Side-chain swaps in a minibinder for a DUF2507 protein

The binder covered a largely helical surface of the DUF2507 domain-containing protein from Bacillales, rich in leucine and other nonpolar side chains, with a few polar ones among them.

Target sequence: MKVTDQLSALLPTASIAYAERMNMPYLGYHLLRETLTQTLLGESESPILYWVGKNMGRKIPIQSANGIILPFIRLGLGQLDLLKESEQHLHYSLSHTIYPYMSQERLSRTLSLECGVIAGAIEEWQGKETLVQMELGQKGSVQIHVSF

Starting binder, three helices in 93 residues: NDKEEEIQVKILLKILLQFVDDNGFDIDVILFLLKILKYLLQNALKDMEKDGDKNDEEKKEFIARLKRVIKILKRLEEELEEERKRRKRRRRQ

The predicted pose of the binder on its target:
Amino acid sequence: MKVTDQLSALLPTASIAYAERMNMPYLGYHLLRETLTQTLLGESESPILYWVGKNMGRKIPIQSANGIILPFIRLGLGQLDLLKESEQHLHYSLSHTIYPYMSQERLSRTLSLECGVIAGAIEEWQGKETLVQMELGQKGSVQIHVSF
Amino acid sequence: NDKEEEIQVKILLKILLQFVDDNGFDIDVILFLLKILKYLLQNALKDMEKDGDKNDEEKKEFIARLKRVIKILKRLEEELEEERKRRKRRRRQ
Repeated sequence: MKVTDQLSALLPTASIAYAERMNMPYLGYHLLRETLTQTLLGESESPILYWVGKNMGRKIPIQSANGIILPFIRLGLGQLDLLKESEQHLHYSLSHTIYPYMSQERLSRTLSLECGVIAGAIEEWQGKETLVQMELGQKGSVQIHVSF
Repeated sequence: NDKEEEIQVKILLKILLQFVDDNGFDIDVILFLLKILKYLLQNALKDMEKDGDKNDEEKKEFIARLKRVIKILKRLEEELEEERKRRKRRRRQ
């Protein structure tokens, strides 16, 4: 069976190849997500990140609720674990080593990107308007609830 | 606010170069990440402008903010490209 690269509609092929050779340092994630985007987006951070994420997610074809897990790892967005799947609801746990070191306020703003990516991918897969809600707990716990 | 944008570029450039210097990190990685971020934002902006028949004041504000961010990223990329060239010239000498 041929393997099709899930990211080819999102990013140029050369960019994917280069990114996967590159050893992204932990601090580079922090500079992009905490410093650069917060500084540049200001009060509009959450809604713009959510919209950008939906644009990205629509370009990541999936065929199941689990189909977004590998793209998340490859894009450095963290590890999703599918905890529950029902006819109109998905429940994921999202983890990343940096989350315990971030405030809930920062997580709620910056993780709008991840929520958008999930929403876009699920909407494209299911063909239904999708609502994604984030539940933040202590010590960087992140739960994602998807309704469609 | 061209002056505020240039102040932001100078601040961000200083932070990024300090990060490179402190960690022995190649500028090429920072440049790649900025180019990817810019590419994704440009695609999102293009899609927002296509869906523009709807007269939404909030959407117009998001578009304006995205355009400003992309402008700053282009300026930041230019400064980093120039610095990368300077560092490569020093290594050859």

All structures and outcomes here came from computer prediction, and none from an assay. Each design was built on and compared with the parent sequence, the best found up to that point. Swapped residues always belong to the binder, and the residues they touch to the target.

The first design carried Ile36→Val in the binder's second helix, where isoleucine lay against the target's Leu11. With valine in place, the binder was predicted to match the parent sequence, and the swap was dropped. Valine only grazed Leu11, so that contact seemed to contribute little.

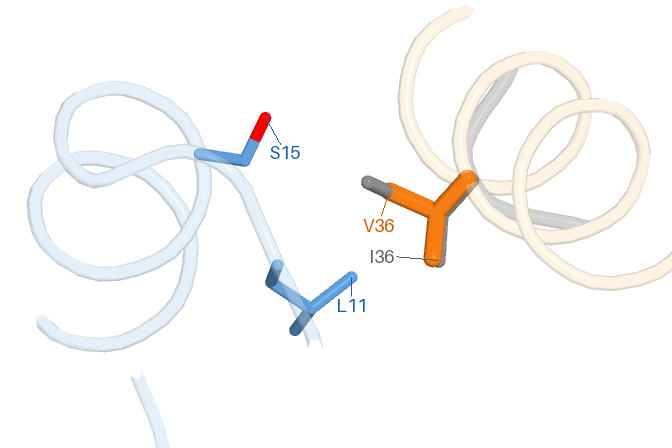
Ile36→Val near target Leu11 and Ser15, with the old side chain gray, the new one orange and target residues blue. In every panel, a dashed line is a polar contact in that particular model; the discussion ignores those that don't recur across predictions.

Asp47→Leu and Met48→Val altered the same helix, where aspartate hydrogen-bonded to target Asn55 and methionine rested on Trp51. The pair was a predicted loss for binding and was discarded. The binder could no longer be placed reliably, so the new contacts were unknown. Leucine's inability to hydrogen-bond or valine's shorter reach could have been responsible.

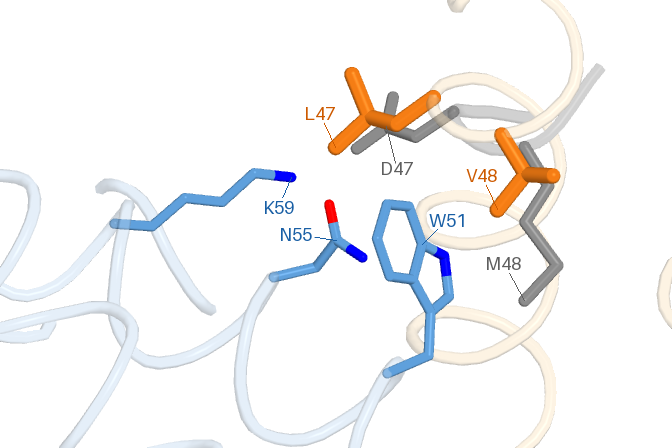
Asp47→Leu and Met48→Val with target Trp51, Asn55 and Lys59.

Phe25→Met changed a loop residue lying on target Pro25, and Leu41→Phe a second-helix residue touching Val52. The computed consequence for complex formation was a gain, and both swaps were kept. Methionine brushed Pro25, Leu27 and Gly28, while phenylalanine spanned Val52 and the target's own Leu41. Binder Leu37 also reached Thr37. The ring may have filled the nonpolar space between target helices better, though neither swap was tested alone.

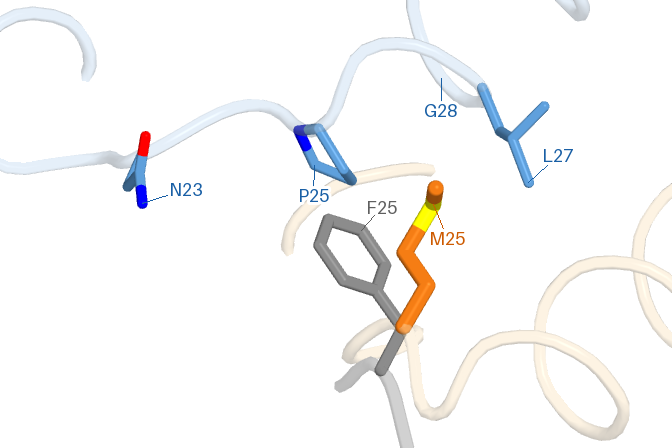
Phe25→Met with target Asn23, Pro25, Leu27 and Gly28.

Val69→Ser, in the third helix, replaced a side chain nestled against target Leu40. The change helped predicted binding and joined the parent sequence. Serine still touched Leu40 and also hydrogen-bonded to its backbone. Binder Arg65 settled against target Leu41, while a few contacts elsewhere lapsed. A small hydroxyl probably suited a spot where the target's backbone was within reach.

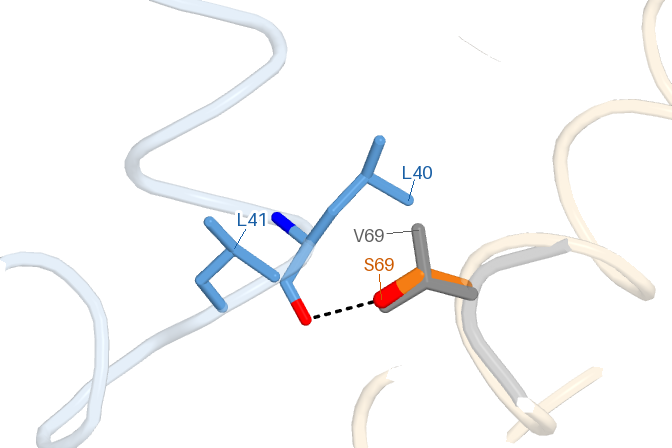
Val69→Ser with target Leu40 and Leu41.

Next came Ala44→Tyr and Phe62→Val. Alanine, in the second helix, touched target Val52 and made a backbone hydrogen bond to Trp51; phenylalanine, in the third, covered Ser44, Pro47 and Ile48. In the model this binder fell far below the parent sequence, which was retained. Tyrosine touched Trp51 and Val52 without the hydrogen bond, and valine reached only Ile48. Binder Asp47 lost its salt bridge to Arg58, and Met48 left Trp51. Tyrosine may have wedged the helix away, although valine's reduced coverage could also have counted.

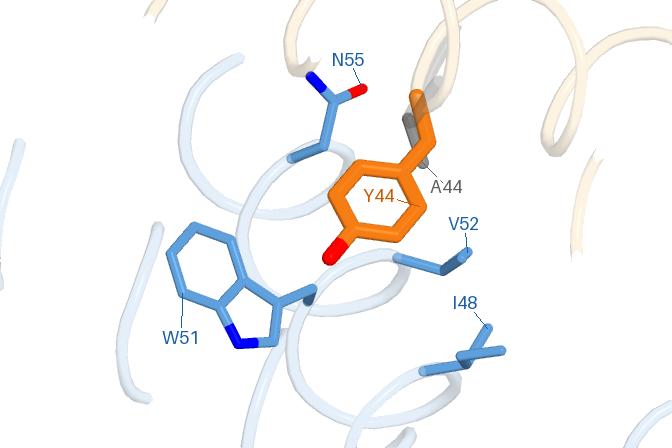
Ala44→Tyr with target Ile48, Trp51, Val52 and Asn55.

Leu34→Ile changed a second-helix contact with target Leu36, and Ser69→Phe replaced the serine bonded to Leu40's backbone. Together they were a loss for modelled binding and were set aside. Isoleucine skimmed Leu32 and Leu36. Phenylalanine spread over Leu36, Thr37, Leu40 and Leu41, but its side chain could not hydrogen-bond, and binder Ala44's bond to Trp51 vanished too. The extra nonpolar contact apparently did not compensate.

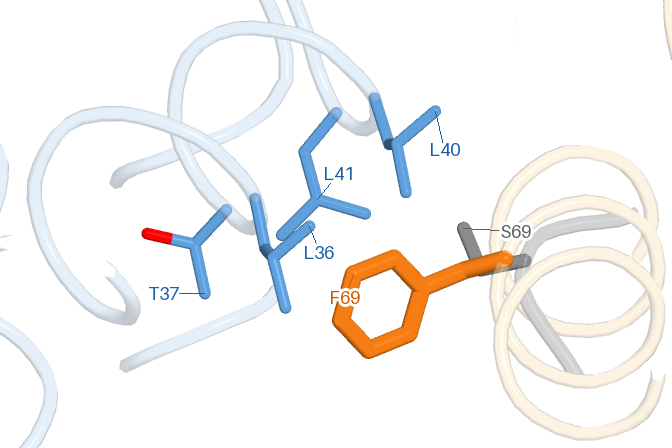
Ser69→Phe with target Leu36, Thr37, Leu40 and Leu41.

Ile15→Val shortened a first-helix residue that grazed target Thr35, and Arg65→Glu reversed the charge of a third-helix residue lying along Leu41 and Ile48. Complex formation was predicted to suffer, so neither was kept. Valine brushed Leu31, and glutamate held only Ile48, though binder Arg68 found Leu40's backbone. A carboxylate may have been a poor neighbour for this nonpolar patch, but its effect was not isolated.

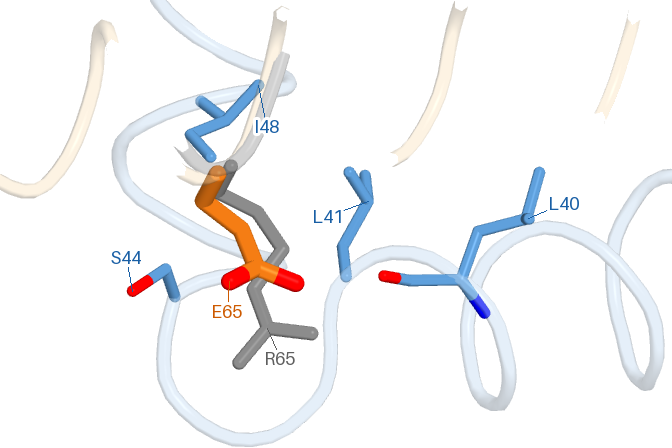
Arg65→Glu with target Leu40, Leu41, Ser44 and Ile48.

Asn23→Phe changed a first-helix residue touching target Leu27, and Phe62→Leu revisited the contact with Ser44, Pro47 and Ile48. The changes helped computed binding, and this design became the parent sequence. Both new residues kept the old partners, while binder Leu12 regained Leu40 and Met25 reached Leu31. A nonpolar ring plausibly suited Leu27 better than an amide, and leucine sufficed to cover its patch, but the credit could not be divided.

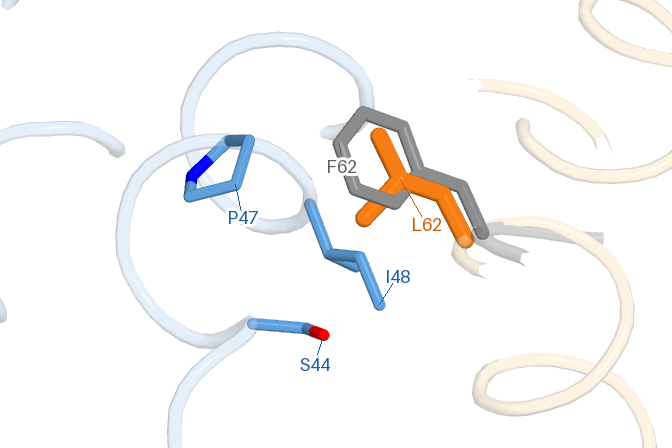
Phe62→Leu with target Ser44, Pro47 and Ile48.

Gln8→Met replaced a first-helix glutamine hydrogen-bonded to the backbone of target Thr39, and Leu62→Met altered the leucine over Ser44, Pro47 and Ile48. The binder was predicted to perform about as well as the parent sequence, which stayed. Met8 leaned on Thr39 without the bond, and Met62 kept Pro47 and Ile48. Neither the bond nor the Ser44 contact looked essential.

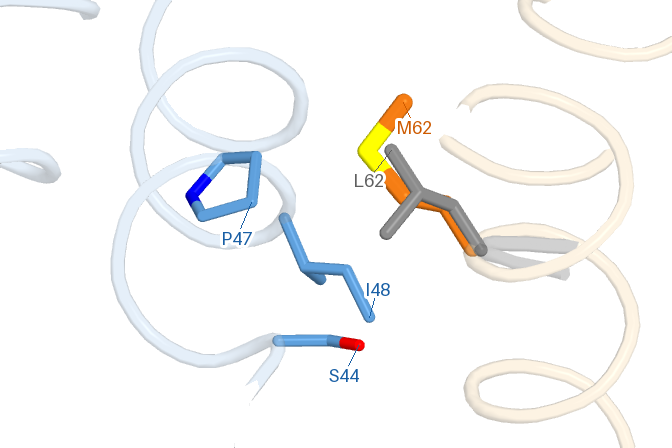
Leu62→Met with target Ser44, Pro47 and Ile48.

Gln8→Met, again replacing the residue bonded to target Thr39, was then paired with Asp22→Asn, at a first-helix position with no lasting target contact. The pair was neutral in the prediction and was not adopted. Methionine again rested on Thr39, asparagine found no steady partner, and binder Met25 slipped off Leu31. Nonpolar contact seemed an adequate substitute at position 8.

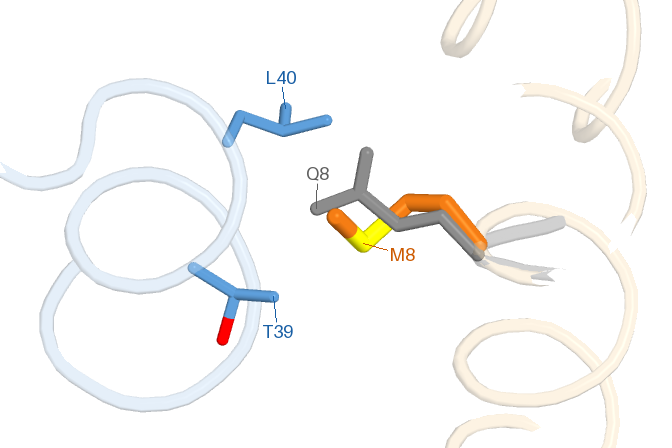
Gln8→Met with target Thr39 and Leu40.

Val29→Ala trimmed a second-helix residue touching target Met22, while Ser69→Asp put a charge in place of the hydroxyl bonded to Leu40's backbone. The modelled consequence was a loss, and both were dropped. Alanine touched Met22 and Met24. Aspartate lay against Leu40 without the hydrogen bond, though binder Arg65 formed one to Leu41's backbone. Aspartate was the likelier cause, since a carboxylate cannot donate a hydrogen bond and is costly to bury.

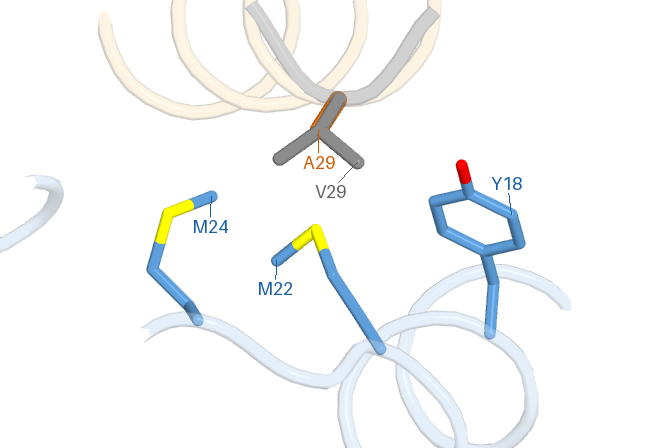
Val29→Ala with target Tyr18, Met22 and Met24.

Arg65→Thr was made alone, at the residue lying along target Leu41 and Ile48. The change was neutral for predicted binding and was not carried forward. Threonine kept both partners, suggesting that neither arginine's length nor its positive charge was required.

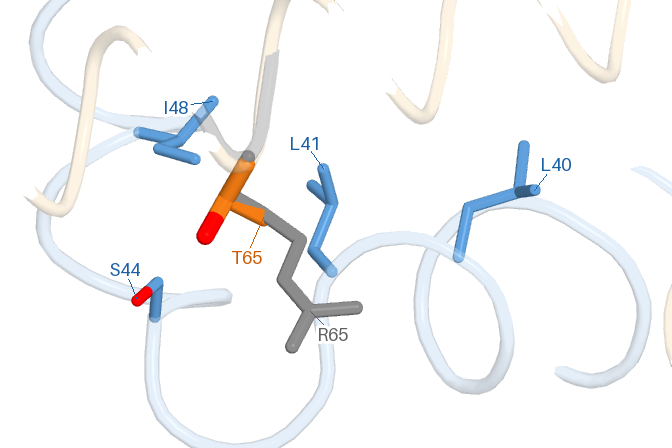
Arg65→Thr with target Leu40, Leu41, Ser44 and Ile48.

Phe23→Met changed the contact with target Leu27, and Phe32→Trp enlarged a second-helix ring set among Ser15, Tyr18, Ala19 and Met22. This binder appeared level with the parent sequence in the model, so the parent stood. Methionine kept Leu27, and tryptophan kept all but Ser15. Both sites seemed to accept another large nonpolar residue.

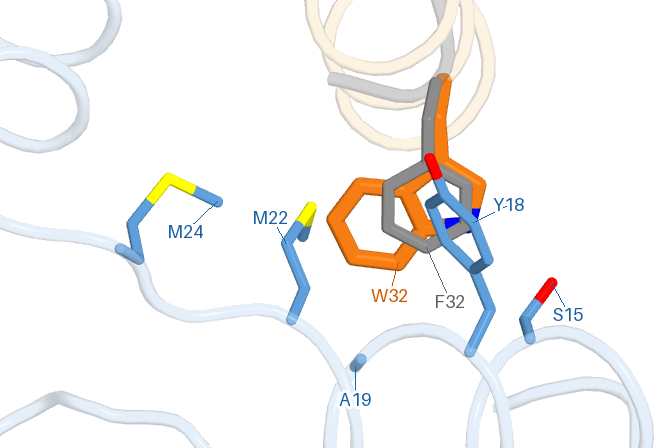
Phe32→Trp with target Ser15, Tyr18, Ala19, Met22 and Met24.

Gln8→Met, at the Thr39 contact, was combined with Arg65→Tyr, beside target Leu41 and Ile48. The combination was a predicted loss for binding and was discarded. Methionine touched Thr39 and Leu40, and tyrosine added Ser44 to arginine's partners. Because Gln8→Met had been tolerated in earlier pairings, suspicion fell on the rigid ring, though the contacts themselves did not explain the loss.

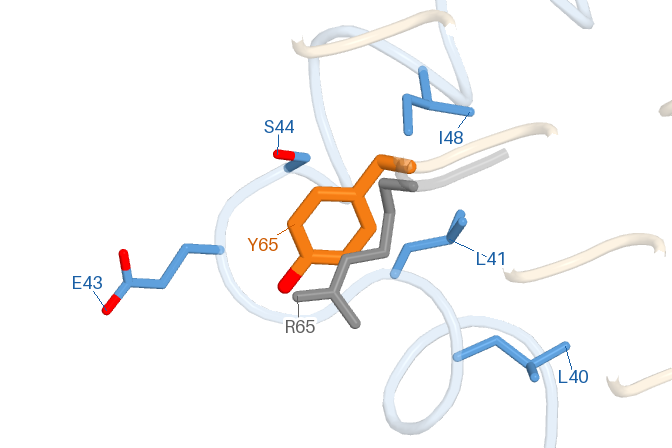
Arg65→Tyr with target Leu40, Leu41, Glu43, Ser44 and Ile48.

Leu12→Val shortened a first-helix residue touching target Thr35, Thr39 and Leu40, and Ile30→Ala a second-helix residue touching Leu31. The calculation showed no real difference for complex formation, and the parent sequence was kept. Valine only skimmed Leu36 and Thr39, alanine grazed Leu31, and binder Phe19 picked up His30. Bulk at these positions seemed dispensable.

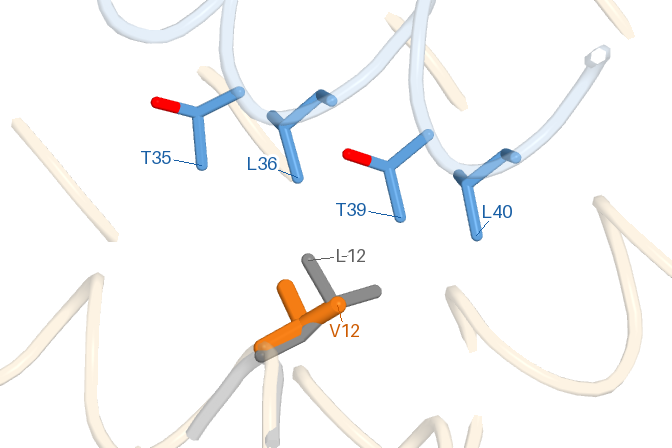
Leu12→Val with target Thr35, Leu36, Thr39 and Leu40.

Phe32→Val and Leu37→Asn both lay in the second helix, the phenylalanine among target Ser15, Tyr18, Ala19 and Met22, the leucine against Leu32, Leu36 and Thr37. The changes hurt predicted binding and were dropped. Valine reached only Tyr18, and asparagine made faint contact with Leu32 and Thr37. Each swap thinned a largely nonpolar cluster, so either could have caused the loss.

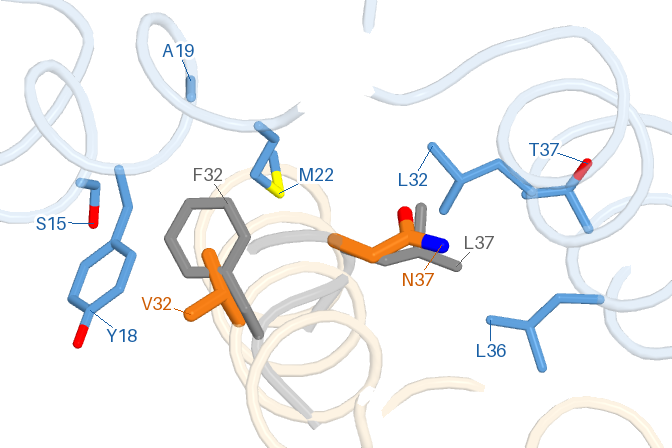
Phe32→Val and Leu37→Asn with target Ser15, Tyr18, Ala19, Met22, Leu32, Leu36 and Thr37.

Leu66→Thr altered a third-helix residue at the fringe of target Ile48. With threonine in place, the binder was expected to match the parent sequence, which remained. Threonine touched Ile48 just as lightly, consistent with a peripheral position.

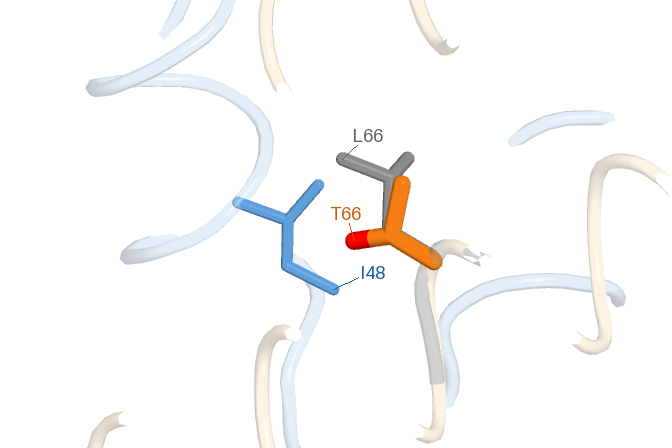
Leu66→Thr with target Ile48.

The best design overall carried Asn23→Phe, Phe25→Met, Leu41→Phe, Phe62→Leu and Val69→Ser. It was predicted to bind far better than the starting binder, with a confidently modelled interface.

Its sequence: NDKEEEIQVKILLKILLQFVDDFGMDIDVILFLLKILKYLFQNALKDMEKDGDKNDEEKKELIARLKRSIKILKRLEEELEEERKRRKRRRRQ

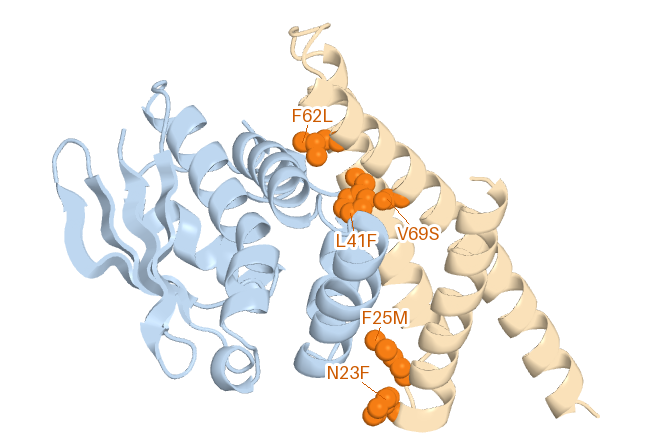
The final complex, with the target pale blue, the binder pale orange and side chains that differ from the start as orange spheres.

For this target, the predictions favored a well-fitted nonpolar face built around the second helix. On the binder, that meant an aromatic at 32 against target Tyr18, Ala19 and Met22, leucine at 37 against Leu32 and Leu36, and phenylalanine at 41 between Leu41 and Val52. Phenylalanine or methionine at 23 covered target Leu27, with Met25 nearby, and leucine or methionine at 62 covered Pro47 and Ile48.

The predictions also favored a few well-placed polar contacts. Binder Ser69, bonded to the backbone of target Leu40, was the only gain traced to a single swap. Near target Trp51, the best design kept a small Ala44, with Met48 on the ring and Asp47 reaching Asn55 and Arg58. Binder positions 8, 12, 30, 36 and 66 tolerated the swaps tried, and 65 accepted threonine.

Designs were predicted to fare worse with a bulky ring at 44, 65 or 69, an acid at 65 or 69, valine at 32 or 62, asparagine at 37, or Asp47 and Met48 replaced together. Each of these warnings came from paired swaps, so the blame on any one residue remained an inference.